A tyrosine in one of the target's loops lay at the heart of this binding site, surrounded by residues from the framework and every CDR of a nanobody. The target was a GNAT family N-acetyltransferase from Bacillota, possibly just one domain of it. All structures were predicted, and every judgment about binding was computed from them rather than measured.

The target sequence: MIQYKRCSEVSIDLVYKAFKDGFSDYIIKMEVSKEDFIKRFFGPEGNMLEHSFLALDGDKSVGVILGGIKDYESIKTMRCGTLAVHPNYRGIGVSQKLFELHKEEALQHGCKQLFLEV

The starting nanobody: QVQLVESGGGLVQAGGSLRLSCGASGTIFTPFIMGWYRQASGKQRELVASIFRNGLPAYADSVKGRFTISRDNAKNTVYLQMNSLKPEDTAVYYCKAGLWEGFELVNYWGQGTQVTVSS

Computed backbone of the complex, before any changes:
Amino acid sequence: MIQYKRCSEVSIDLVYKAFKDGFSDYIIKMEVSKEDFIKRFFGPEGNMLEHSFLALDGDKSVGVILGGIKDYESIKTMRCGTLAVHPNYRGIGVSQKLFELHKEEALQHGCKQLFLEV
Amino acid sequence: QVQLVESGGGLVQAGGSLRLSCGASGTIFTPFIMGWYRQASGKQRELVASIFRNGLPAYADSVKGRFTISRDNAKNTVYLQMNSLKPEDTAVYYCKAGLWEGFELVNYWGQGTQVTVSS
């Protein structure tokens, strides 16, 4: 049974693991540090742990969606910073569920639009 | 249809340099991740370097300090600057790009460009 949690409610290590595993066909083991991941994705890009969601299979991180809220041309906008799913968990609805949570978060915070590929 | 086209390969003496380019066409979206892979004759294809849209790079140990990956998001183009080339760098170099299409990260491959380093 896959559970979904807000990234602010879990260790950043689980968020990082979901990111690394979801892009494992692009990232050589140990080549993207946790520190660089945090700096790049939660710094100027403006992703926020409180607006991001993690998919868990037991204690295993299997997917993540990063979100941030920001105005674009005076329109309150939820921006998707990344969506990643562990290769062995693709095709079973994890990405769809993560995106549903992302949309619900946007609506709850009064966002008027979503950007997936900004 | 998304297409990746590599260029910049060729024959070079050991210690020399080459710059590979790969342009993505057939989309208005910036690829979320782009990378370079290589395959030497008789070997498995291996990741050389990758770079996220936000500029975060990753490198194979065998090329660190010699190769630099970069990208120009306005042109949907990724570059690999290869310095201090060695005969063991001889391979076909392939470009790969990941784009979000709906809720899936879809991967595209180029046709490859030959790099040959003579001793």

Numbering ran sequentially along each chain, not by an antibody scheme, making that tyrosine Tyr26. Each variant was compared with the parent sequence, meaning the best design so far.

## Variant 1

The binder's arginine 53 and glutamate 101 were both changed to leucine. Arg53, in CDR2, had sat near the like-charged target Arg79, while Glu101, in CDR3, had no stable contact. The variant underperformed in silico. Leu53 rested against target Glu117 and Leu101 found no partner, so removing an apparent repulsion was not enough.

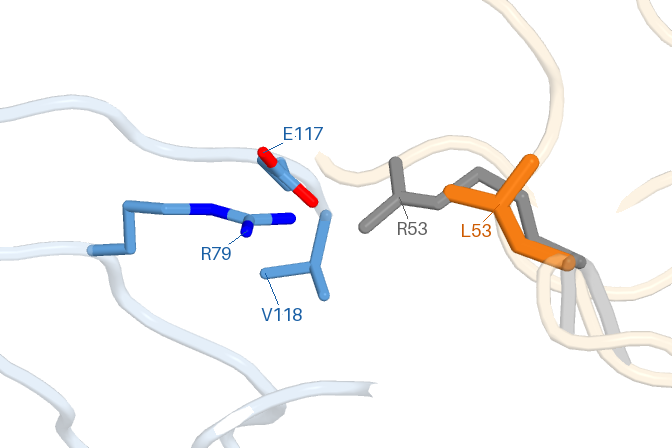
Arginine 53 to leucine, with the old side chain gray, the new one orange, and target Arg79, Glu117 and Val118 blue. Only one of the repeated predictions is pictured each time, with dashes for its possible hydrogen bonds; the description keeps to bonds found in a majority of the models.

## Variant 2

Next came phenylalanine 32 to tyrosine in CDR1 and serine 50 to isoleucine in CDR2. Phe32 had touched target Phe23, Phe41 and Thr82, and Ser50 had hydrogen-bonded to the target's Tyr26 backbone. The pair was predicted to be neutral and was not kept. Tyr32 gained hydrogen bonds to target Thr82 and the Gly81 backbone, while Ile50 lost the serine's bond, so the effects may have cancelled.

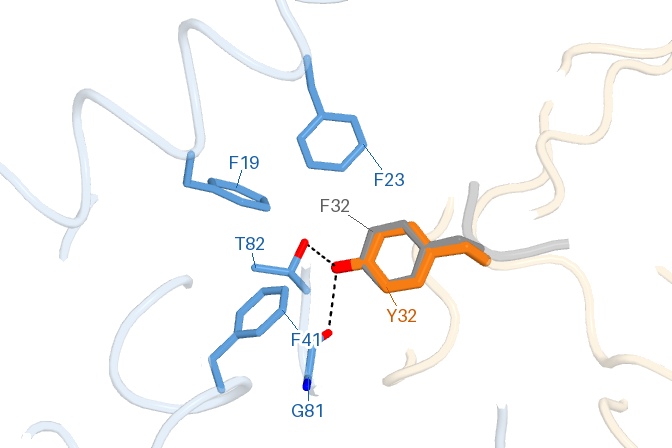
Phenylalanine 32 to tyrosine, with target Phe23, Gly81 and Thr82.

## Variant 3

Phenylalanines 32 and 103 both became leucine. The first had lain against target Phe23, Phe41 and Thr82, the second, in CDR3, against the target helix bearing Ser95, Gln96 and Phe99. In silico, the variant roughly matched the parent sequence, which stayed. Leu32 retained only target Phe23, while Leu103 preserved the helix contacts, suggesting that a ring was not essential there.

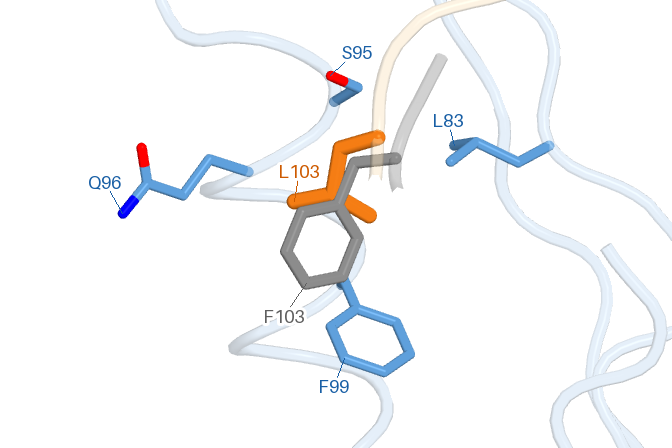
Phenylalanine 103 to leucine, with target Ser95, Gln96 and Phe99.

## Variant 4

Arginine 53 to tyrosine was paired with glutamate 104 to arginine. Arg53 had neighbored target Arg79, and Glu104, in CDR3, had grazed target Ser95. The changes were predicted to be deleterious. The binder could not be placed reliably, leaving no contacts to explain why.

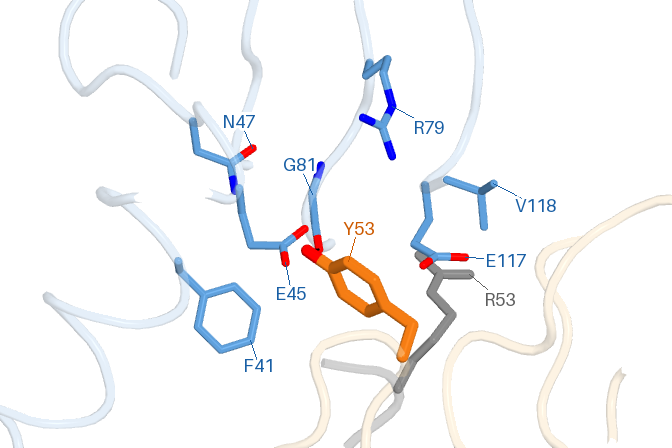
Arginine 53 to tyrosine, with target Glu45, Arg79 and Glu117.

## Variant 5

This variant combined asparagine 54 to histidine, tryptophan 100 to valine and glutamate 104 to serine. In CDR2, Asn54 had hydrogen-bonded to target Arg40 and Glu45; in CDR3, Trp100 had met target Leu83 and Glu117, and Glu104 had brushed target Ser95. It underperformed in silico, with an uncertain binding position. Valine may have been too small to replace the ring, though no change was isolated.

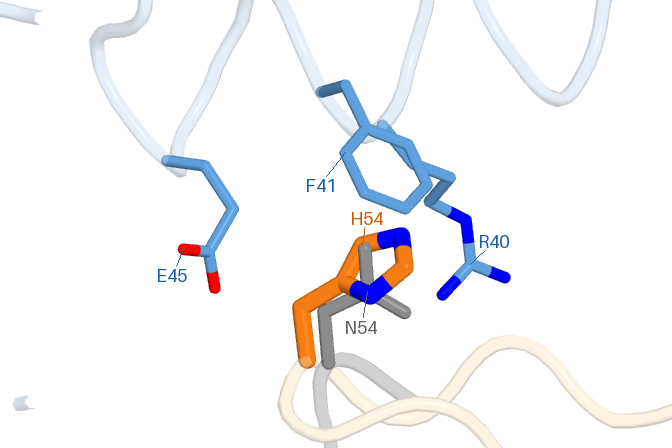
Asparagine 54 to histidine, with target Arg40, Phe41 and Glu45.

## Variant 6

A single change, phenylalanine 32 to alanine, removed the ring beside target Phe23, Phe41 and Thr82. The variant outperformed the parent sequence in silico and replaced it. Ala32 made no lasting contact, but binder Ile33 now reached target Phe23, Asn54 leaned on target Arg40, and Trp100 met target Ser95. Other contacts were lost, but the extra room may have let the loops settle better.

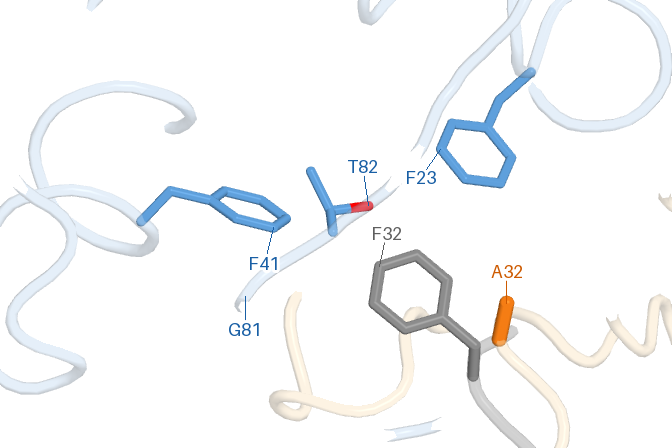
Phenylalanine 32 to alanine, with target Phe23, Phe41 and Thr82.

## Variant 7

In CDR1, phenylalanine 29 went to leucine and methionine 34 to glutamate, alongside glutamate 104 to serine. Phe29 had no regular partner by then, Met34 had skimmed target Tyr26, and Glu104 had hydrogen-bonded to the target's Gly91 backbone. The set was predicted to be strongly deleterious, and no dependable complex emerged. Position 34 usually faces a nanobody's core, where a charge could have disturbed the fold.

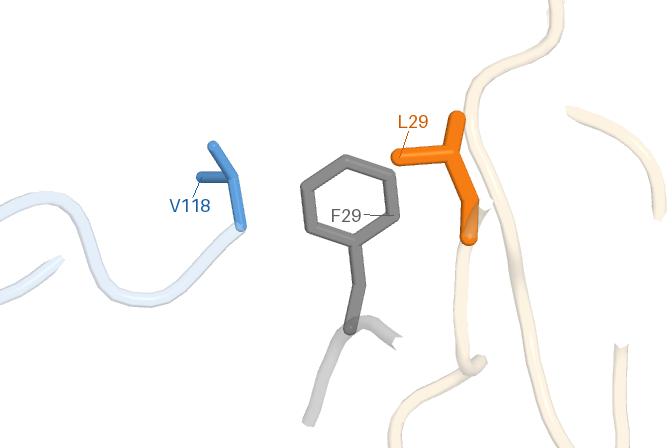
Phenylalanine 29 to leucine, overlaid on the parent's pose, with target Val118.

## Variant 8

Glycine 55 to serine, in CDR2, accompanied phenylalanine 103 to glutamine. The Gly55 backbone had hydrogen-bonded to target Arg40, and Phe103 had covered target Ser95, Gln96 and Phe99. This variant underperformed badly in silico, its placement unresolved. Since leucine had been tolerated at 103, glutamine may have been too polar, although losing the glycine could also have mattered.

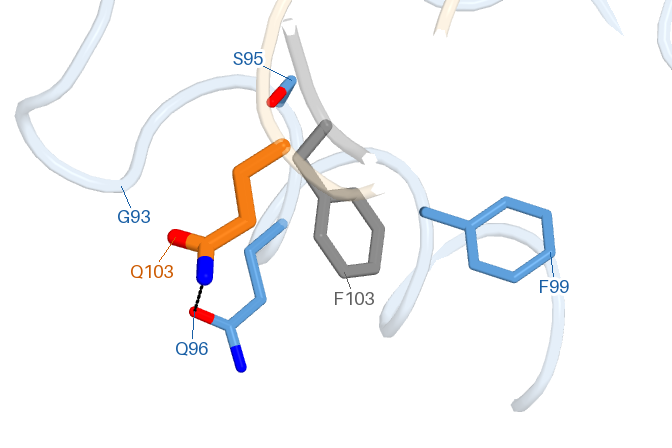
Phenylalanine 103 to glutamine, with target Ser95, Gln96 and Phe99.

## Variant 9

The changes here were phenylalanine 29 to isoleucine and asparagine 107 to phenylalanine. Phe29 had lacked a stable contact, whereas Asn107, in CDR3, had hydrogen-bonded to target Asp25 and Tyr26. The predicted effect was severely deleterious. No trustworthy structure resulted, but a phenyl ring's inability to make those bonds was a plausible cause.

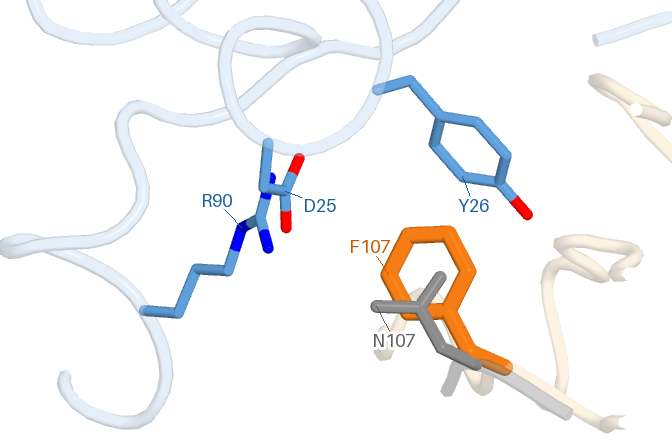
Asparagine 107 to phenylalanine, with target Asp25, Tyr26 and Arg90.

## Variant 10

Glycine 35 went to tyrosine, arginine 53 to isoleucine and glycine 98 to asparagine. Both glycines had bordered target Tyr26, Gly98 bonding to it through the backbone, and Arg53 now had a salt bridge to target Glu117. The variant underperformed by a wide margin in silico and had no clear binding position. Crowding around the target's tyrosine or loss of the charge pair might have been responsible.

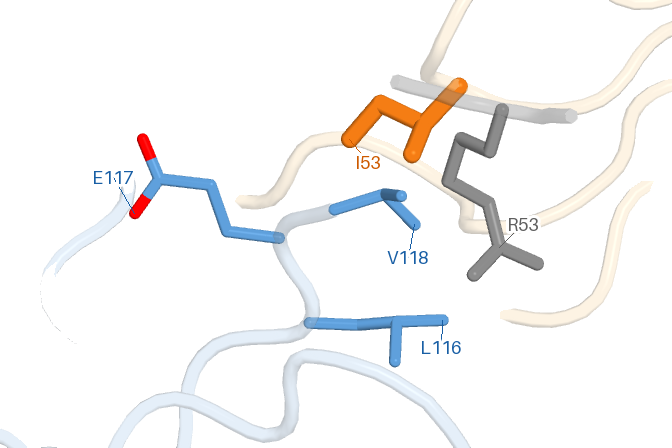
Arginine 53 to isoleucine, with target Leu116, Glu117 and Val118.

## Variant 11

Alanine 32 to tyrosine came with alanine 58 to serine and leucine 105 to tryptophan. Ala32 had no consistent partner, Ala58 in CDR2 had touched target Met30, and Leu105 in CDR3 had only just reached target Phe23 and Arg90. Together they were predicted to be beneficial, and all three entered the parent sequence.

Tyr32 nestled against target Phe23, Thr82 and Val118, hydrogen-bonding to Thr82 and the Gly81 backbone. Ser58 bonded to the target's Ile28 backbone, and Trp105 spanned target Phe23, Tyr26 and Arg90. Hydroxyls with polar partners and a broader aromatic surface probably helped, though their shares could not be separated.

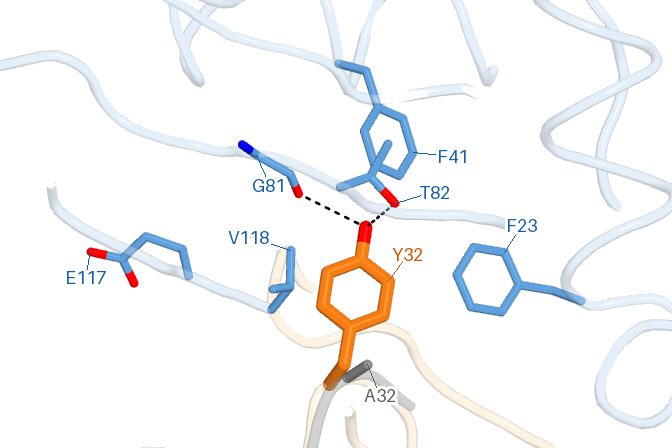
Alanine 32 to tyrosine, with target Phe23, Gly81, Thr82 and Val118.

## Variant 12

Within CDR3, glycine 98 changed to alanine and tryptophan 100 to phenylalanine. The Gly98 backbone had bonded to target Tyr26; Trp100 had contacted target Leu83, Val85, Ser95 and Val118 and bonded to the Leu83 backbone. The variant outperformed in silico, and both changes were carried forward.

Ala98 now pressed against target Tyr26, and Phe100 kept target Leu83 and Val118. Binder Trp105 took over the bond to the Leu83 backbone, although binder Lys96 lost its salt bridge to target Asp25. A closer nonpolar fit may have outweighed the polar losses.

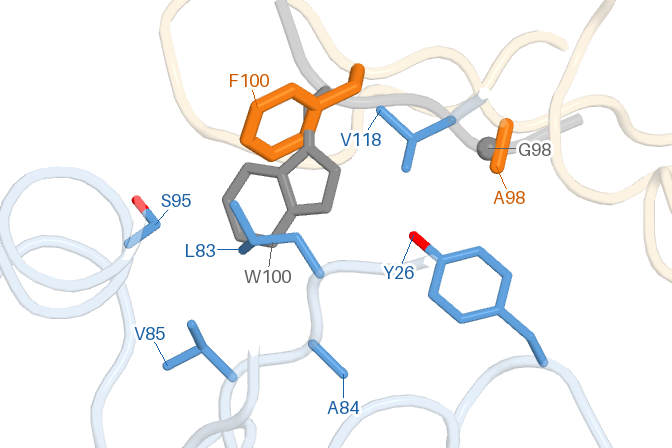
Tryptophan 100 to phenylalanine and glycine 98 to alanine, with target Tyr26, Leu83 and Val118.

## Variant 13

This time threonine 30 went to isoleucine, tyrosine 32 to arginine and glycine 55 to alanine. Thr30 had grazed target Val118, Tyr32 had bonded to target Gly81 and Thr82, and Gly55 to target Arg40. The combination was predicted to be highly deleterious, with no reliable arrangement of the chains. Arginine may have suited the tyrosine's largely nonpolar surroundings poorly, or alanine may have strained CDR2.

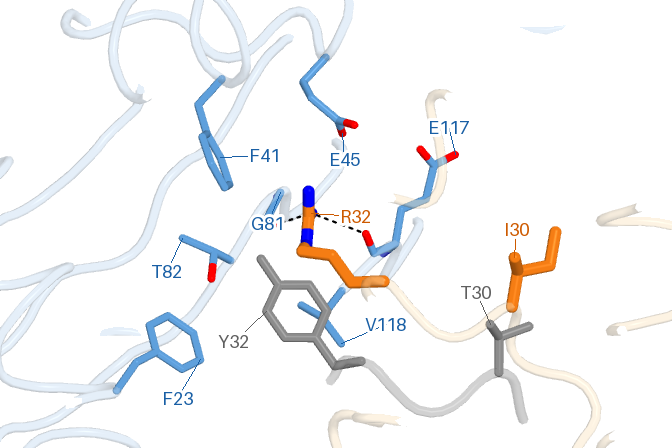
Tyrosine 32 to arginine and threonine 30 to isoleucine, with target Phe23, Thr82 and Val118.

## Variant 14

CDR2 received phenylalanine 52 to aspartate and glycine 55 to proline. Phe52 had sat among target Phe19, Phe23, Ile27 and Phe41, and the Gly55 backbone had bonded to target Arg40. In silico the variant greatly underperformed, and its position was uncertain. A charge in that hydrophobic cluster was probably costly, and proline could have distorted the loop.

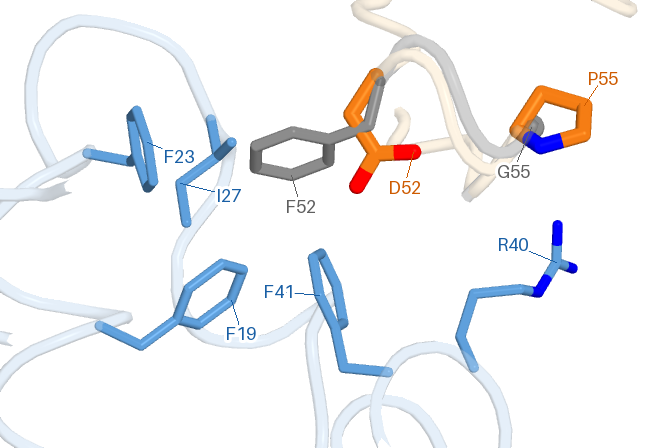
Phenylalanine 52 to aspartate and glycine 55 to proline, overlaid on the parent's pose, with target Phe19, Phe23, Arg40 and Phe41.

## Variant 15

Tyrosine 32 to valine joined isoleucine 33 to leucine and tryptophan 105 to isoleucine. All three old residues had touched target Phe23, and the aromatic pair also target Val118. These changes were predicted to be strongly deleterious. Val32 kept only target Phe23, Leu33 only target Tyr26, and Ile105 scarcely reached the target. The smaller side chains at 32 and 105 apparently could replace neither the rings' reach nor their hydrogen bonds.

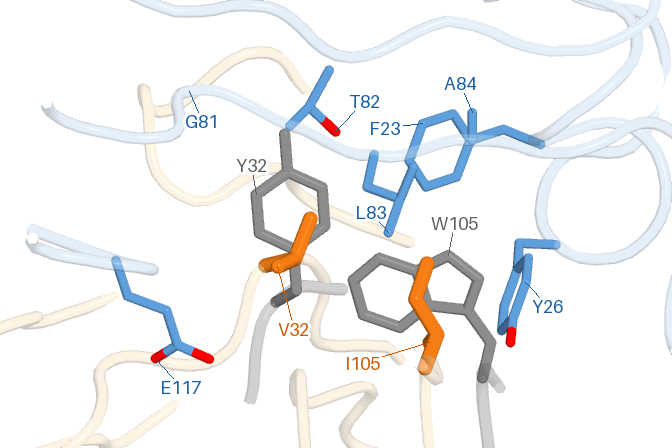
Tyrosine 32 to valine and tryptophan 105 to isoleucine, with target Phe23, Tyr26, Thr82 and Leu83.

## Variant 16

Arginine 53 changed to aspartate and phenylalanine 103 to histidine. Arg53 had rested on target Glu117, and Phe103 on target Gln96 and Phe99. The variant underperformed sharply in silico and yielded no convincing complex. Aspartate may have repelled the target's glutamate, while histidine offered the helix a more polar ring.

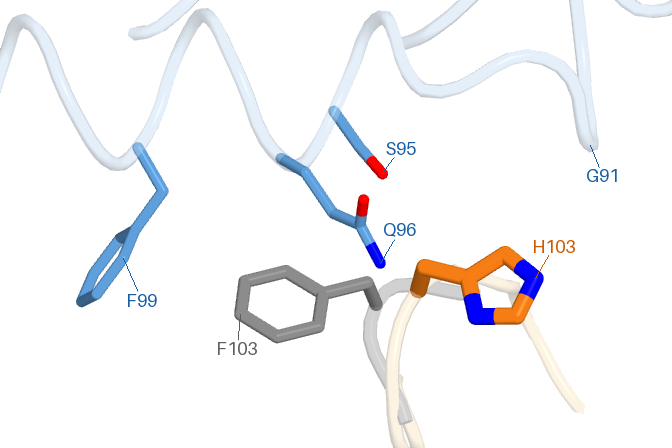
Phenylalanine 103 to histidine, overlaid on the parent's pose, with target Ser95, Gln96 and Phe99.

## Variant 17

Tyrosine 32 went to phenylalanine, alanine 98 to leucine and phenylalanine 100 back to tryptophan. Tyr32 had bonded to target Gly81 and Thr82, Ala98 had touched target Tyr26, and Phe100 target Leu83 and Val118. The prediction was for a large deleterious effect. Phe32 kept its packing without the hydrogen bonds, Leu98 added target Phe23, and Trp100 missed target Val118. The absent hydroxyl or the bulk at 98 could have been to blame.

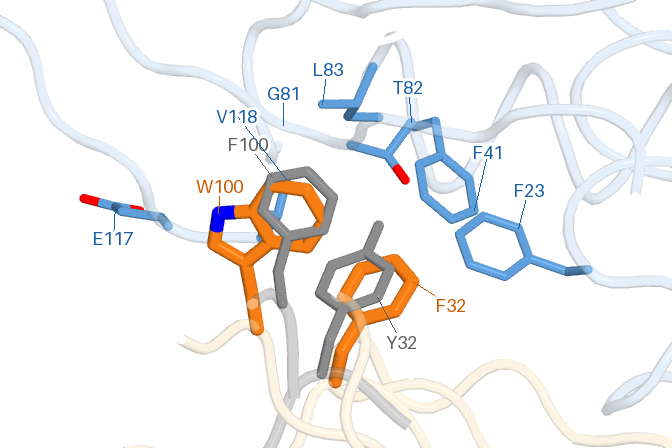
Tyrosine 32 to phenylalanine and phenylalanine 100 to tryptophan, with target Gly81, Thr82, Leu83 and Val118.

## Variant 18

Leucine 56 to serine altered a CDR2 residue that had lain against target Arg40. On its own, this change was predicted to be severely deleterious. The binder could not be positioned with confidence, but serine was perhaps too short and polar to cover the arginine's hydrocarbon stem.

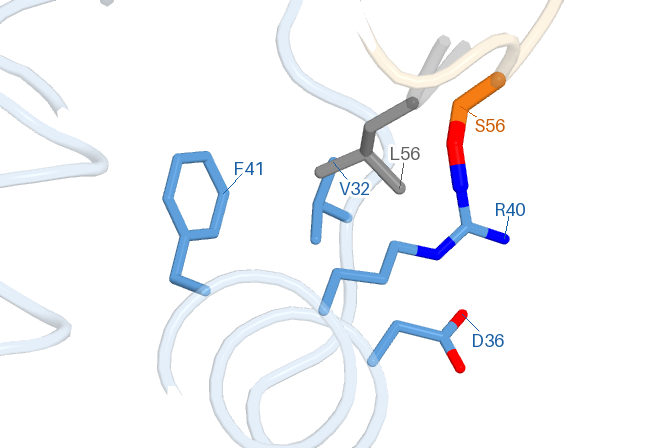
Leucine 56 to serine, with target Val32, Asp36, Arg40 and Phe41.

## The design and the site

The best design was variant 12, which far outperformed the start in silico and had a confidently predicted interface. It carried phenylalanine 32 to tyrosine, alanine 58 to serine, glycine 98 to alanine, tryptophan 100 to phenylalanine and leucine 105 to tryptophan.

Its sequence: QVQLVESGGGLVQAGGSLRLSCGASGTIFTPYIMGWYRQASGKQRELVASIFRNGLPSYADSVKGRFTISRDNAKNTVYLQMNSLKPEDTAVYYCKAALFEGFEWVNYWGQGTQVTVSS

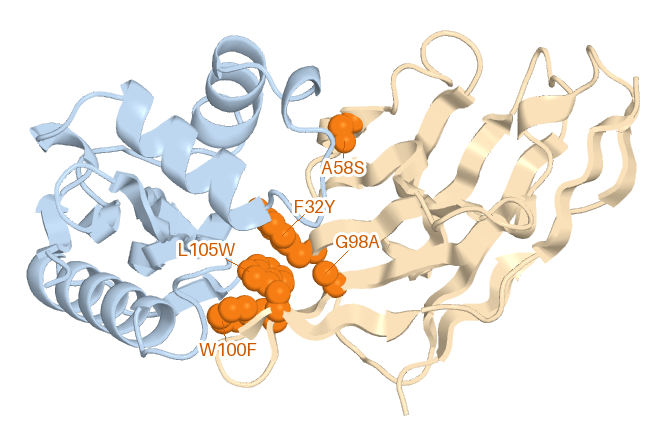
The final complex, with the target pale blue, the binder pale orange, and side chains differing from the start as orange spheres.

The predictions favored a binder that enclosed target Tyr26 with compact side chains: Ile33 and Ala98 for packing, Ser50 and Asn107 for hydrogen bonds. Ser58 added a hydroxyl for the backbone of the same target loop. Over the hydrophobic surface around target Phe23, Leu83 and Val118, they favored aromatic binder residues, namely Phe52, Phe100, and the hydrogen-bonding Tyr32 and Trp105. A ring alone was not enough at 32, where alanine outperformed phenylalanine. They also favored keeping Gly55 and Leu56 beside target Arg40, Arg53 near target Glu117, and a hydrophobic residue at 103 against the target's helix.

The predictions argued against polar or charged replacements at binder positions 34, 52, 56 and 103, bulk at 35, 98 and 107, and giving up Arg53 or Gly55. Of those warnings, only the one at 56 rested on an isolated change; the rest were inferred from combinations.